A lysine projects from a helix of the target, a stress-response A/B barrel domain-containing protein from Cadophora, beside the exposed edge of a β-sheet. The binder studied here was a 125-residue nanobody (VHH) whose three CDR loops were modelled around that lysine.

Target sequence, possibly one domain of the protein: MGGIIRVIMCKIPSEKGQQEFIELYRTMGATAVKDKKPYIVSLTIGVIYPDERSKGFNVVGKTEFKDLDDMKYYEIECEAHQKMKVRAHEIGIEDYILAYYEPAVEVTH

Starting nanobody: QVQLQESGGGLVQAGGSLRLSCAASGGHYGIDAMGWFRQAPGKEREFVAASRLLGGFTYYADSVRGRFTISRDNAKNTVYLEMNSLKPEDTAVYYCAASVVYRYEFTEESDFNFWGQGTQVTVSS

A model of the two together, with the target as the first chain:
Amino acid sequence: MGGIIRVIMCKIPSEKGQQEFIELYRTMGATAVKDKKPYIVSLTIGVIYPDERSKGFNVVGKTEFKDLDDMKYYEIECEAHQKMKVRAHEIGIEDYILAYYEPAVEVTH
Amino acid sequence: QVQLQESGGGLVQAGGSLRLSCAASGGHYGIDAMGWFRQAPGKEREFVAASRLLGGFTYYADSVRGRFTISRDNAKNTVYLEMNSLKPEDTAVYYCAASVVYRYEFTEESDFNFWGQGTQVTVSS
């Protein structure tokens, strides 16, 4: 089931900051709960390969939810996500692009 | 949850000044913006000013631009509104608001997640 995909691409100038942000995602992914149960369907984060087409964005996170209600909970109420954001505000993120969508096509091989 | 405590309201004569403060508490929330709305008797609540953390951007309603200044002390999770050259039309209950969601602009009620109880500002002629 391909409920809701949420993608955030960030510009984080410091390599140390990029690694700190990735570690924040690791902790958030391990601890995020709704009604005391894990609710994030899947989560990945990585450093973007250097390429001029990336326009200086260098970290990308992808989070999958069952539905929009879980994504709204993630954004507003999830303690693990909010704790990550407190620390992330200290990292020096210069910009971000955020998108979320319901997959219209899904192919696996 | 974020708790917002306003202070600094009161009665002032036209042409005077007031400084509002709003302190946010709630422990583990990443606050992306703080701002002020106001509601005069018989009117809808309207945007006054906001300060966004990312990039340090500030936003003002046209009716207060040049007279009001918003500032933020991130270490104290506190936002301030310096109100100068006050007019009787500025009379309202002023509400502090906070957002815990990333956005590029913070100028509408739906952009904010938590609200204070409000503080009365009365400007006499």

Every structure and every change in binding described here was a computer prediction, and none was checked by experiment. Numbering runs sequentially along each chain and follows no antibody scheme. Residues 6, 8 and 75 to 98 below are the target's, and all others are the nanobody's.

At the start, CDR1 lay along the helix bearing Q82, H89 and the lysine, K85. CDR2 reached toward the strand at E94 and Y96, and CDR3 spanned helix and strand. Each step mutated the template, meaning the best design so far, and was compared with it.

Step 1 combined D32N and V100G. In CDR1, D32 had formed a salt bridge with the target's K85 and a hydrogen bond with H89. In CDR3, V100 had rested against I76 and Q82, its backbone bonded to Q82 and K85. Predicted binding was far weaker, and the variant could not be placed reliably. Asparagine removes a charge and glycine loosens a loop, so either could have been responsible.

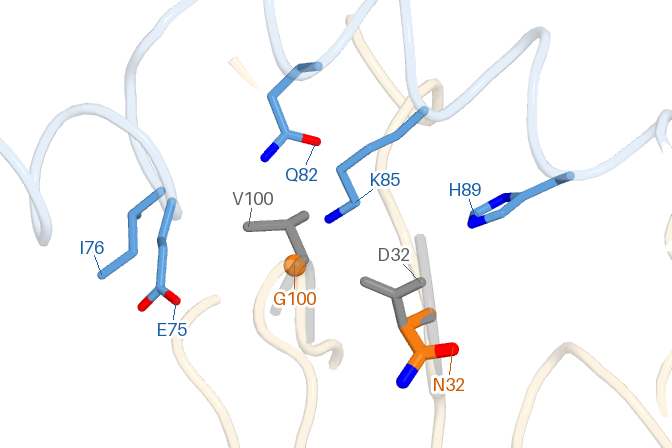
V100G and D32N, overlaid on the template's pose near Q82, K85 and H89, with old side chains in gray, new ones in orange and target residues in blue. These views use one predicted model apiece and draw its polar contacts as dashes; the description keeps to bonds found in a majority of the models.

Step 2 paired D32P, at the same partner of K85, with V101I, where the CDR3 valine had touched the target's E75. The variant badly underperformed in silico and had no dependable binding geometry. Proline both removes the charge and constrains the backbone, making it the likelier cause, although the mutations were not separated.

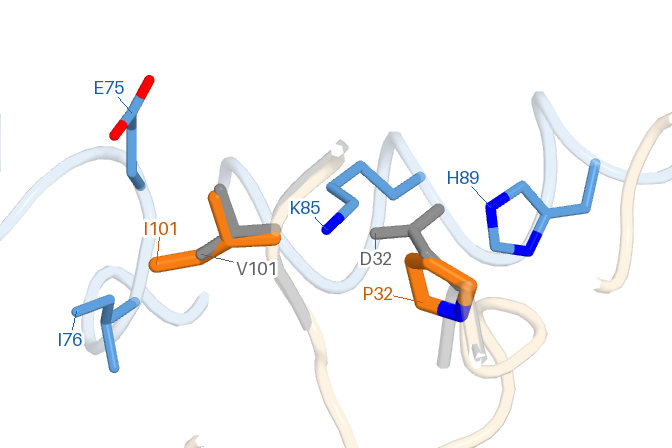
V101I and D32P, overlaid on the template's pose near E75, I76, K85 and H89.

In step 3, CDR3 received R103S and N113L. R103 had hydrogen-bonded through its backbone to the target's Y96, while N113 had only grazed I76. The predicted effect was strongly negative, with the complex left uncertain. Serine can make the same backbone bond, so the earlier contacts offered little explanation.

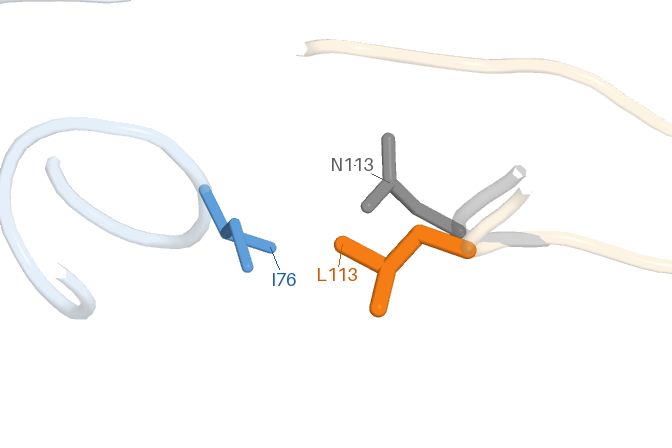
N113L, overlaid on the template's pose beside I76.

Step 4 made the single mutation G30S in CDR1, where the glycine backbone had bonded to the target's Q82 and K85. It scored far below the template. S30 kept the bond to Q82, pressed against K85 and V86, and hydrogen-bonded to H89, but the backbone bond to K85 was gone. Even a small side chain probably disturbed the loop's close approach to the helix.

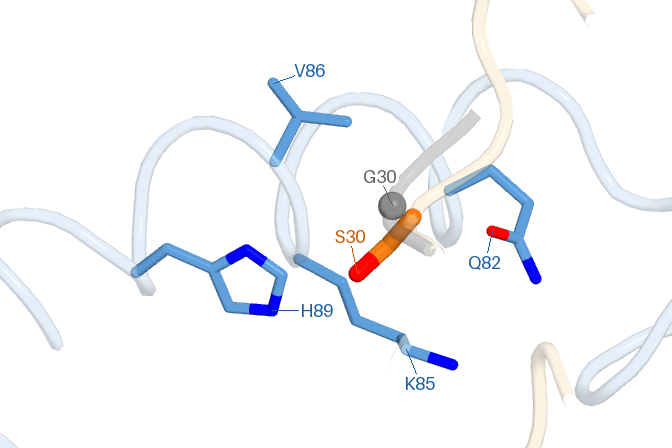
G30S beside the target's Q82, K85, V86 and H89.

Step 5, Y104F, removed the hydroxyl from a CDR3 tyrosine that had hydrogen-bonded to the backbone of the target's Y96. Predicted binding was weaker. F104 made no persistent contact, and nearby V100 lost its packing against Q82 while V101 picked up I76. A strand edge exposes polar backbone groups, which a plain phenyl ring presumably could not satisfy.

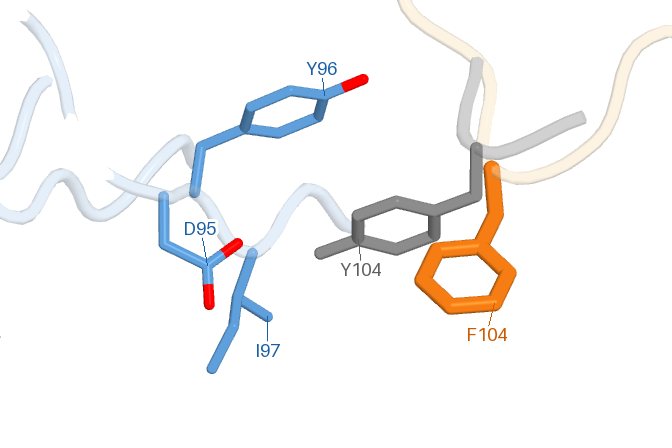
Y104F beside the target's D95, Y96 and I97.

Step 6 introduced L54Y in CDR2, where leucine had leaned on the target's E94 and Y96. The variant scored about level with the template and was not kept. Y54 lay against H89, I93 and Y96, and the nanobody's R52 gained a salt bridge with D95. The position apparently had room for a ring, though the new contacts brought no net benefit.

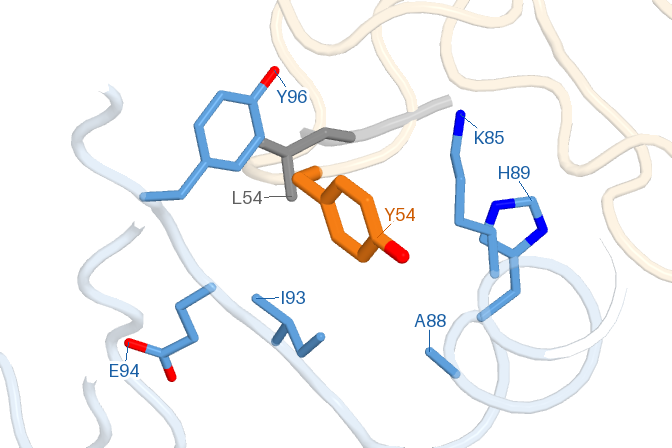
L54Y among the target's H89, I93, E94 and Y96.

Step 7 combined L54V and Y104H, replacing the leucine against E94 and Y96 and the tyrosine bonded to the Y96 backbone. The pair outperformed the starting design in silico and became the template. V54 nestled against the target's I93, D95 and Y96, while H104 touched Y96 and L98 and hydrogen-bonded to the L98 backbone. The nanobody's R52 bridged to D95 and contacted Y96, and G55 formed a backbone-to-backbone bond with E94. On the helix, H28 lost its backbone bond to K83, and V100 its packing against Q82. The smaller side chains may have let the loops settle closer to the strand, but neither mutation could be credited alone.

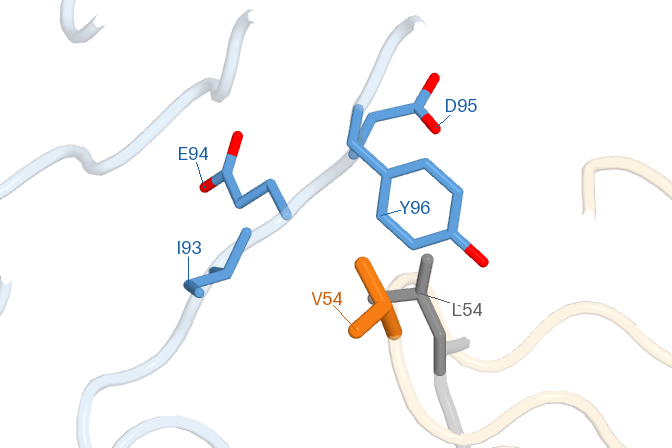
L54V beside the target's I93, E94, D95 and Y96.

Step 8 brought H28W and Y102Q. H28 in CDR1 had rested on the target's E79 and K83, and Y102 in CDR3 on I8, K85 and Y96. Predicted binding was much weaker, and no trustworthy complex emerged. Tryptophan may have been too bulky for the helix surface, or glutamine ill-suited to the tyrosine's place.

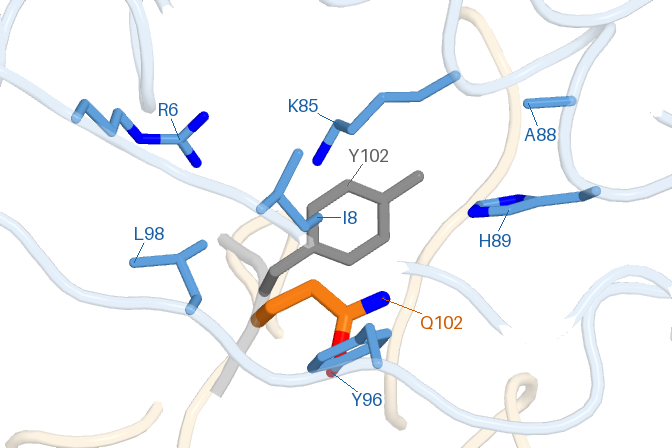
Y102Q, overlaid on the template's pose near I8, K85 and Y96.

Step 9 made G55F at the CDR2 glycine whose backbone had bonded to that of the target's E94. The predicted effect was large and negative, and the nanobody's position became uncertain. Glycine permits turns that other residues resist, so phenylalanine may have distorted the loop or collided with the strand.

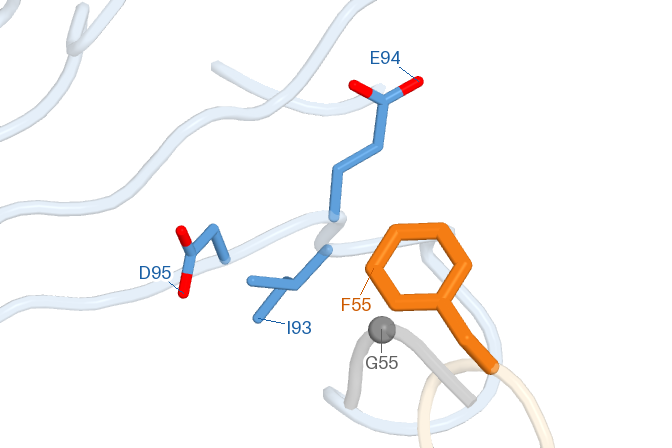
G55F near the target's I93, E94 and D95.

In step 10, R52Q and R103Y replaced the CDR2 arginine that had paired with D95 and touched Y96, and the CDR3 arginine whose backbone had bonded to Y96. This variant scored below the template. Y103 retained the backbone bond, but Q52 lost the salt bridge and merely brushed Y96. The G55 bond to E94 also disappeared, as did H104's contact with Y96 and its bond to L98. Losing the charge opposite D95 plausibly loosened the hold on the strand, though Y103 may have contributed.

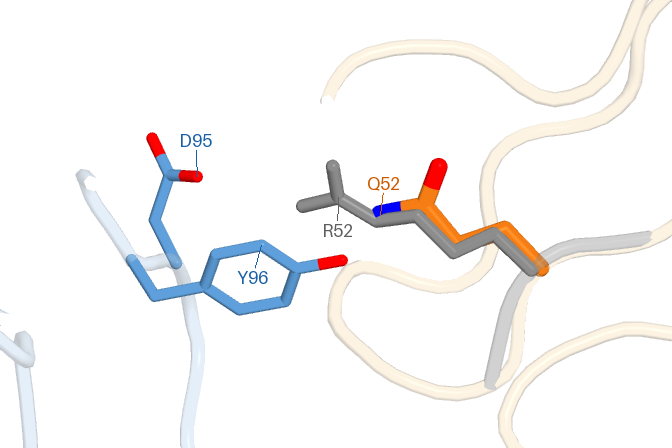
R52Q beside the target's D95 and Y96.

Step 11 combined G30F and G55I, at the glycines bonded to the target's Q82 and K85 and to E94, respectively. The variant underperformed heavily in silico and found no convincing placement. Each position had already fared poorly with a side chain, so crowding at either was plausible.

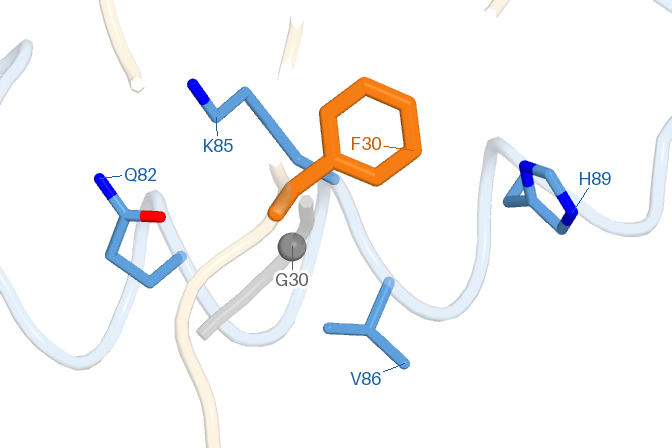
G30F near the target's Q82, K85, V86 and H89.

Step 12 was V101Q, at the CDR3 valine lying against the target's E75 and I76. Predicted binding was essentially unchanged, and the template stayed. Q101 preserved those contacts and added a hydrogen bond to E75, while Y102 reached L98. A surface hydrogen bond competes with water, which may explain why it added so little.

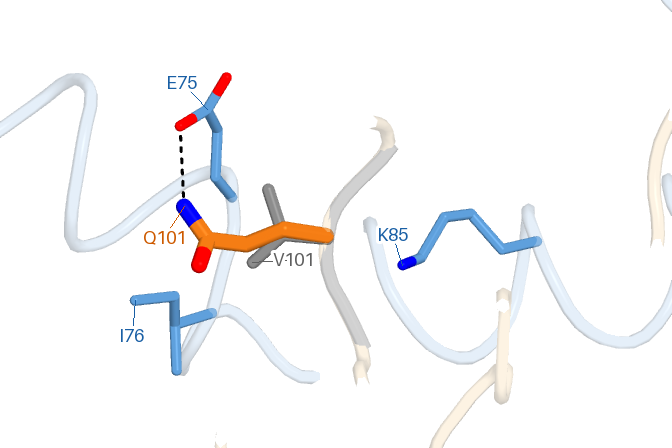
V101Q near the target's E75, I76 and K85.

Step 13 returned with G30N to the glycine whose backbone had engaged Q82 and K85. The predicted effect was negative. Like serine, asparagine kept the Q82 bond and touched K85 and V86 but gave up the backbone bond to K85. The nanobody's D32 also lost its bond to H89. The repeated pattern suggested that the fit depended on having no side chain here.

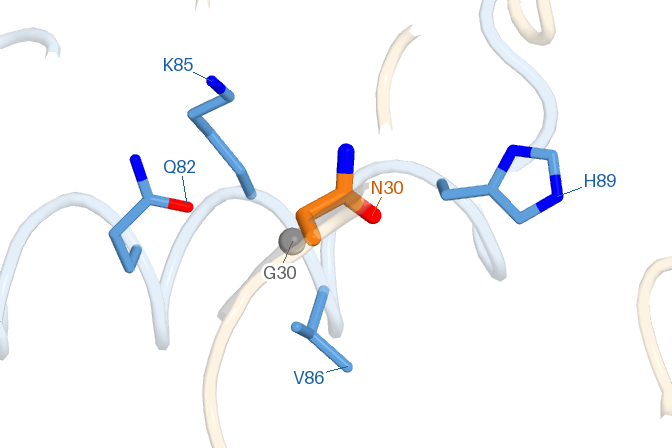
G30N beside the target's Q82, K85, V86 and H89.

Step 14 changed CDR1 with Y29S and D32Q. Y29 had lain against the target's Q82, and D32 had held K85 by packing and a salt bridge while bonding to H89. The variant scored far below the template, with no reliable arrangement of the chains. Losing the charge opposite K85 was again a candidate cause, as was losing the tyrosine ring.

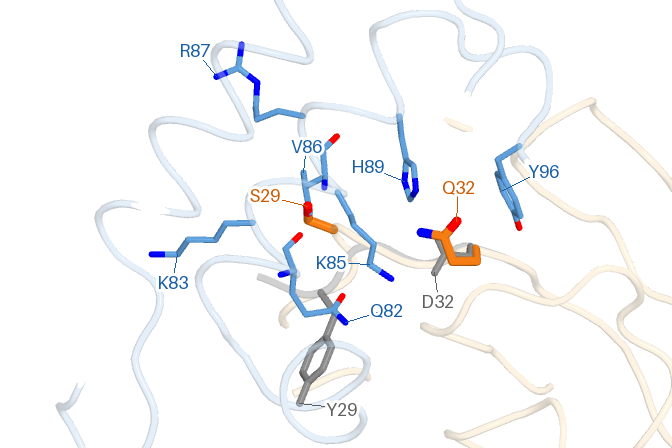
Y29S and D32Q, overlaid on the template's pose near Q82, K85 and H89.

Step 15, V54I, lengthened the CDR2 side chain resting on the target's I93, D95 and Y96. The predicted effect was neutral, and valine was retained. I54 additionally reached H89, but G55 lost its backbone bond to E94, so the gain and loss may have cancelled.

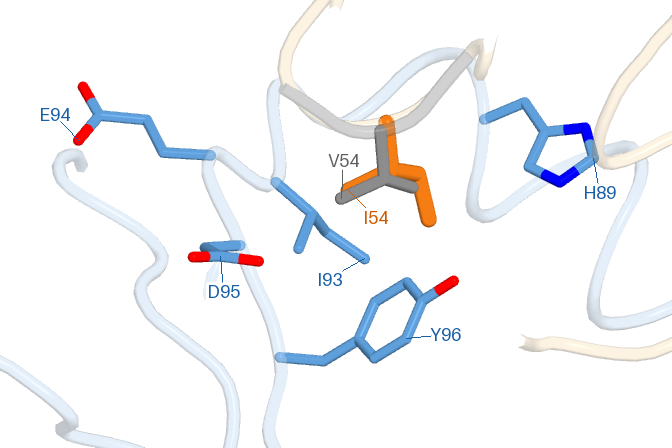
V54I among the target's H89, I93, E94, D95 and Y96.

Step 16 made Y102S at the CDR3 tyrosine that had contacted the target's I8, K85 and Y96. Predicted binding was stronger, and this variant became the template. S102 touched only Y96, while D32 lost its bond to H89 and R52 its packing against Y96. These losses did not explain the gain. One possibility is that the ring had been cramped between helix and sheet, and a small residue relieved the strain.

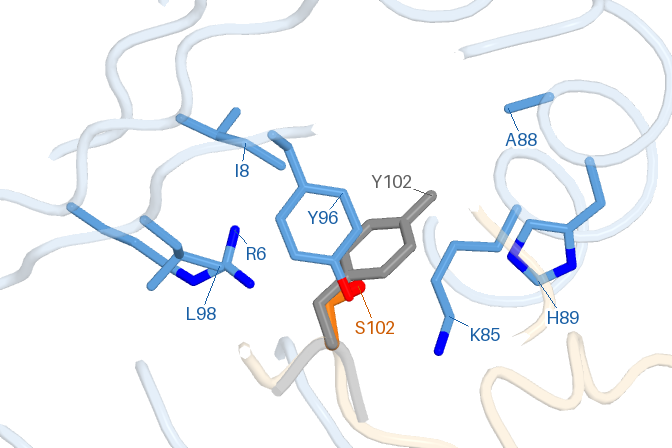
Y102S near the target's I8, K85, Y96 and L98.

Step 17 introduced I31Y in CDR1 and L53Y in CDR2. I31 had made only slight contact with the target's H89, whereas L53 had rested against it. The pair greatly underperformed in silico. Y31 bonded to H89 through its own backbone, and Y53 lay against H89 and bonded to the histidine's backbone. However, G30 lost its bonds to Q82 and K85, and V100 its bond to Q82. The added bulk probably levered the loops away from the helix.

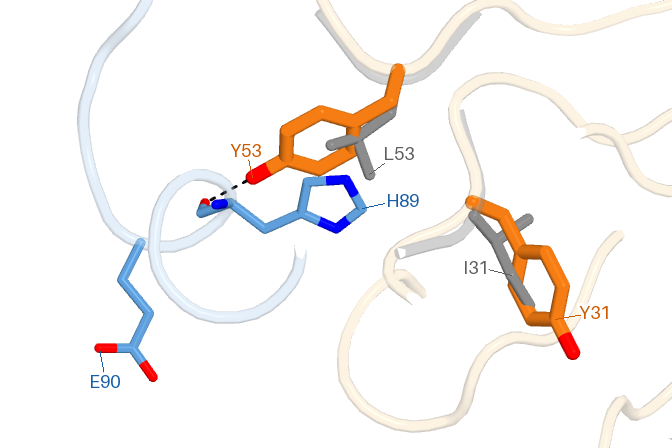
L53Y and I31Y near the target's H89 and E90.

The best design overall was the step 16 template, carrying L54V, Y102S and Y104H. It scored far above the starting nanobody, and its interface was modelled with confidence.

Final nanobody: QVQLQESGGGLVQAGGSLRLSCAASGGHYGIDAMGWFRQAPGKEREFVAASRLVGGFTYYADSVRGRFTISRDNAKNTVYLEMNSLKPEDTAVYYCAASVVSRHEFTEESDFNFWGQGTQVTVSS

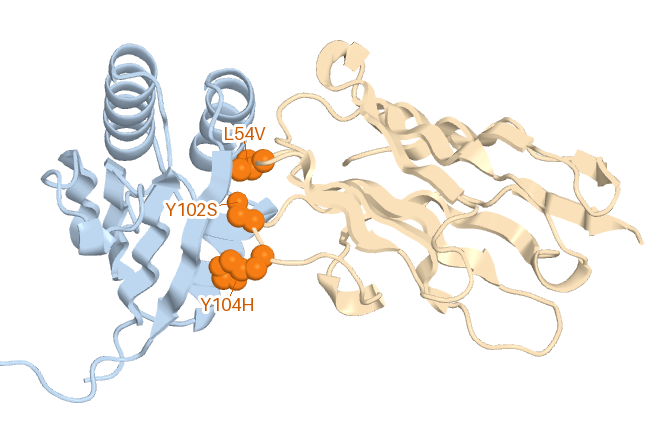
The final complex, with the target in pale blue, the nanobody in pale orange and the side chains that differ from the start as orange spheres.

On the target's helix, the predictions favored a close backbone fit, with the nanobody's G30 and V100 hydrogen-bonded to Q82 and K85. Position 30 was best left as glycine. An aspartate at 32 complemented K85, although its replacements were only ever tested alongside other mutations. H28, Y29 and L53 covered the helix from E79 to H89, and position 101 accepted valine or glutamine against E75 and I76.

Along the target's strand, the predictions favored arginine at 52 opposite D95, a compact hydrophobic residue at 54, and glycine at 55. They also preferred a small serine at 102 beside Y96, followed by the backbone bond from 103 to Y96 and a hydrogen-bonding ring such as histidine at 104. They argued against side chains at the two glycines, a purely nonpolar ring at 104, paired bulky residues around H89, and extra contacts bought at the cost of backbone bonds to the helix.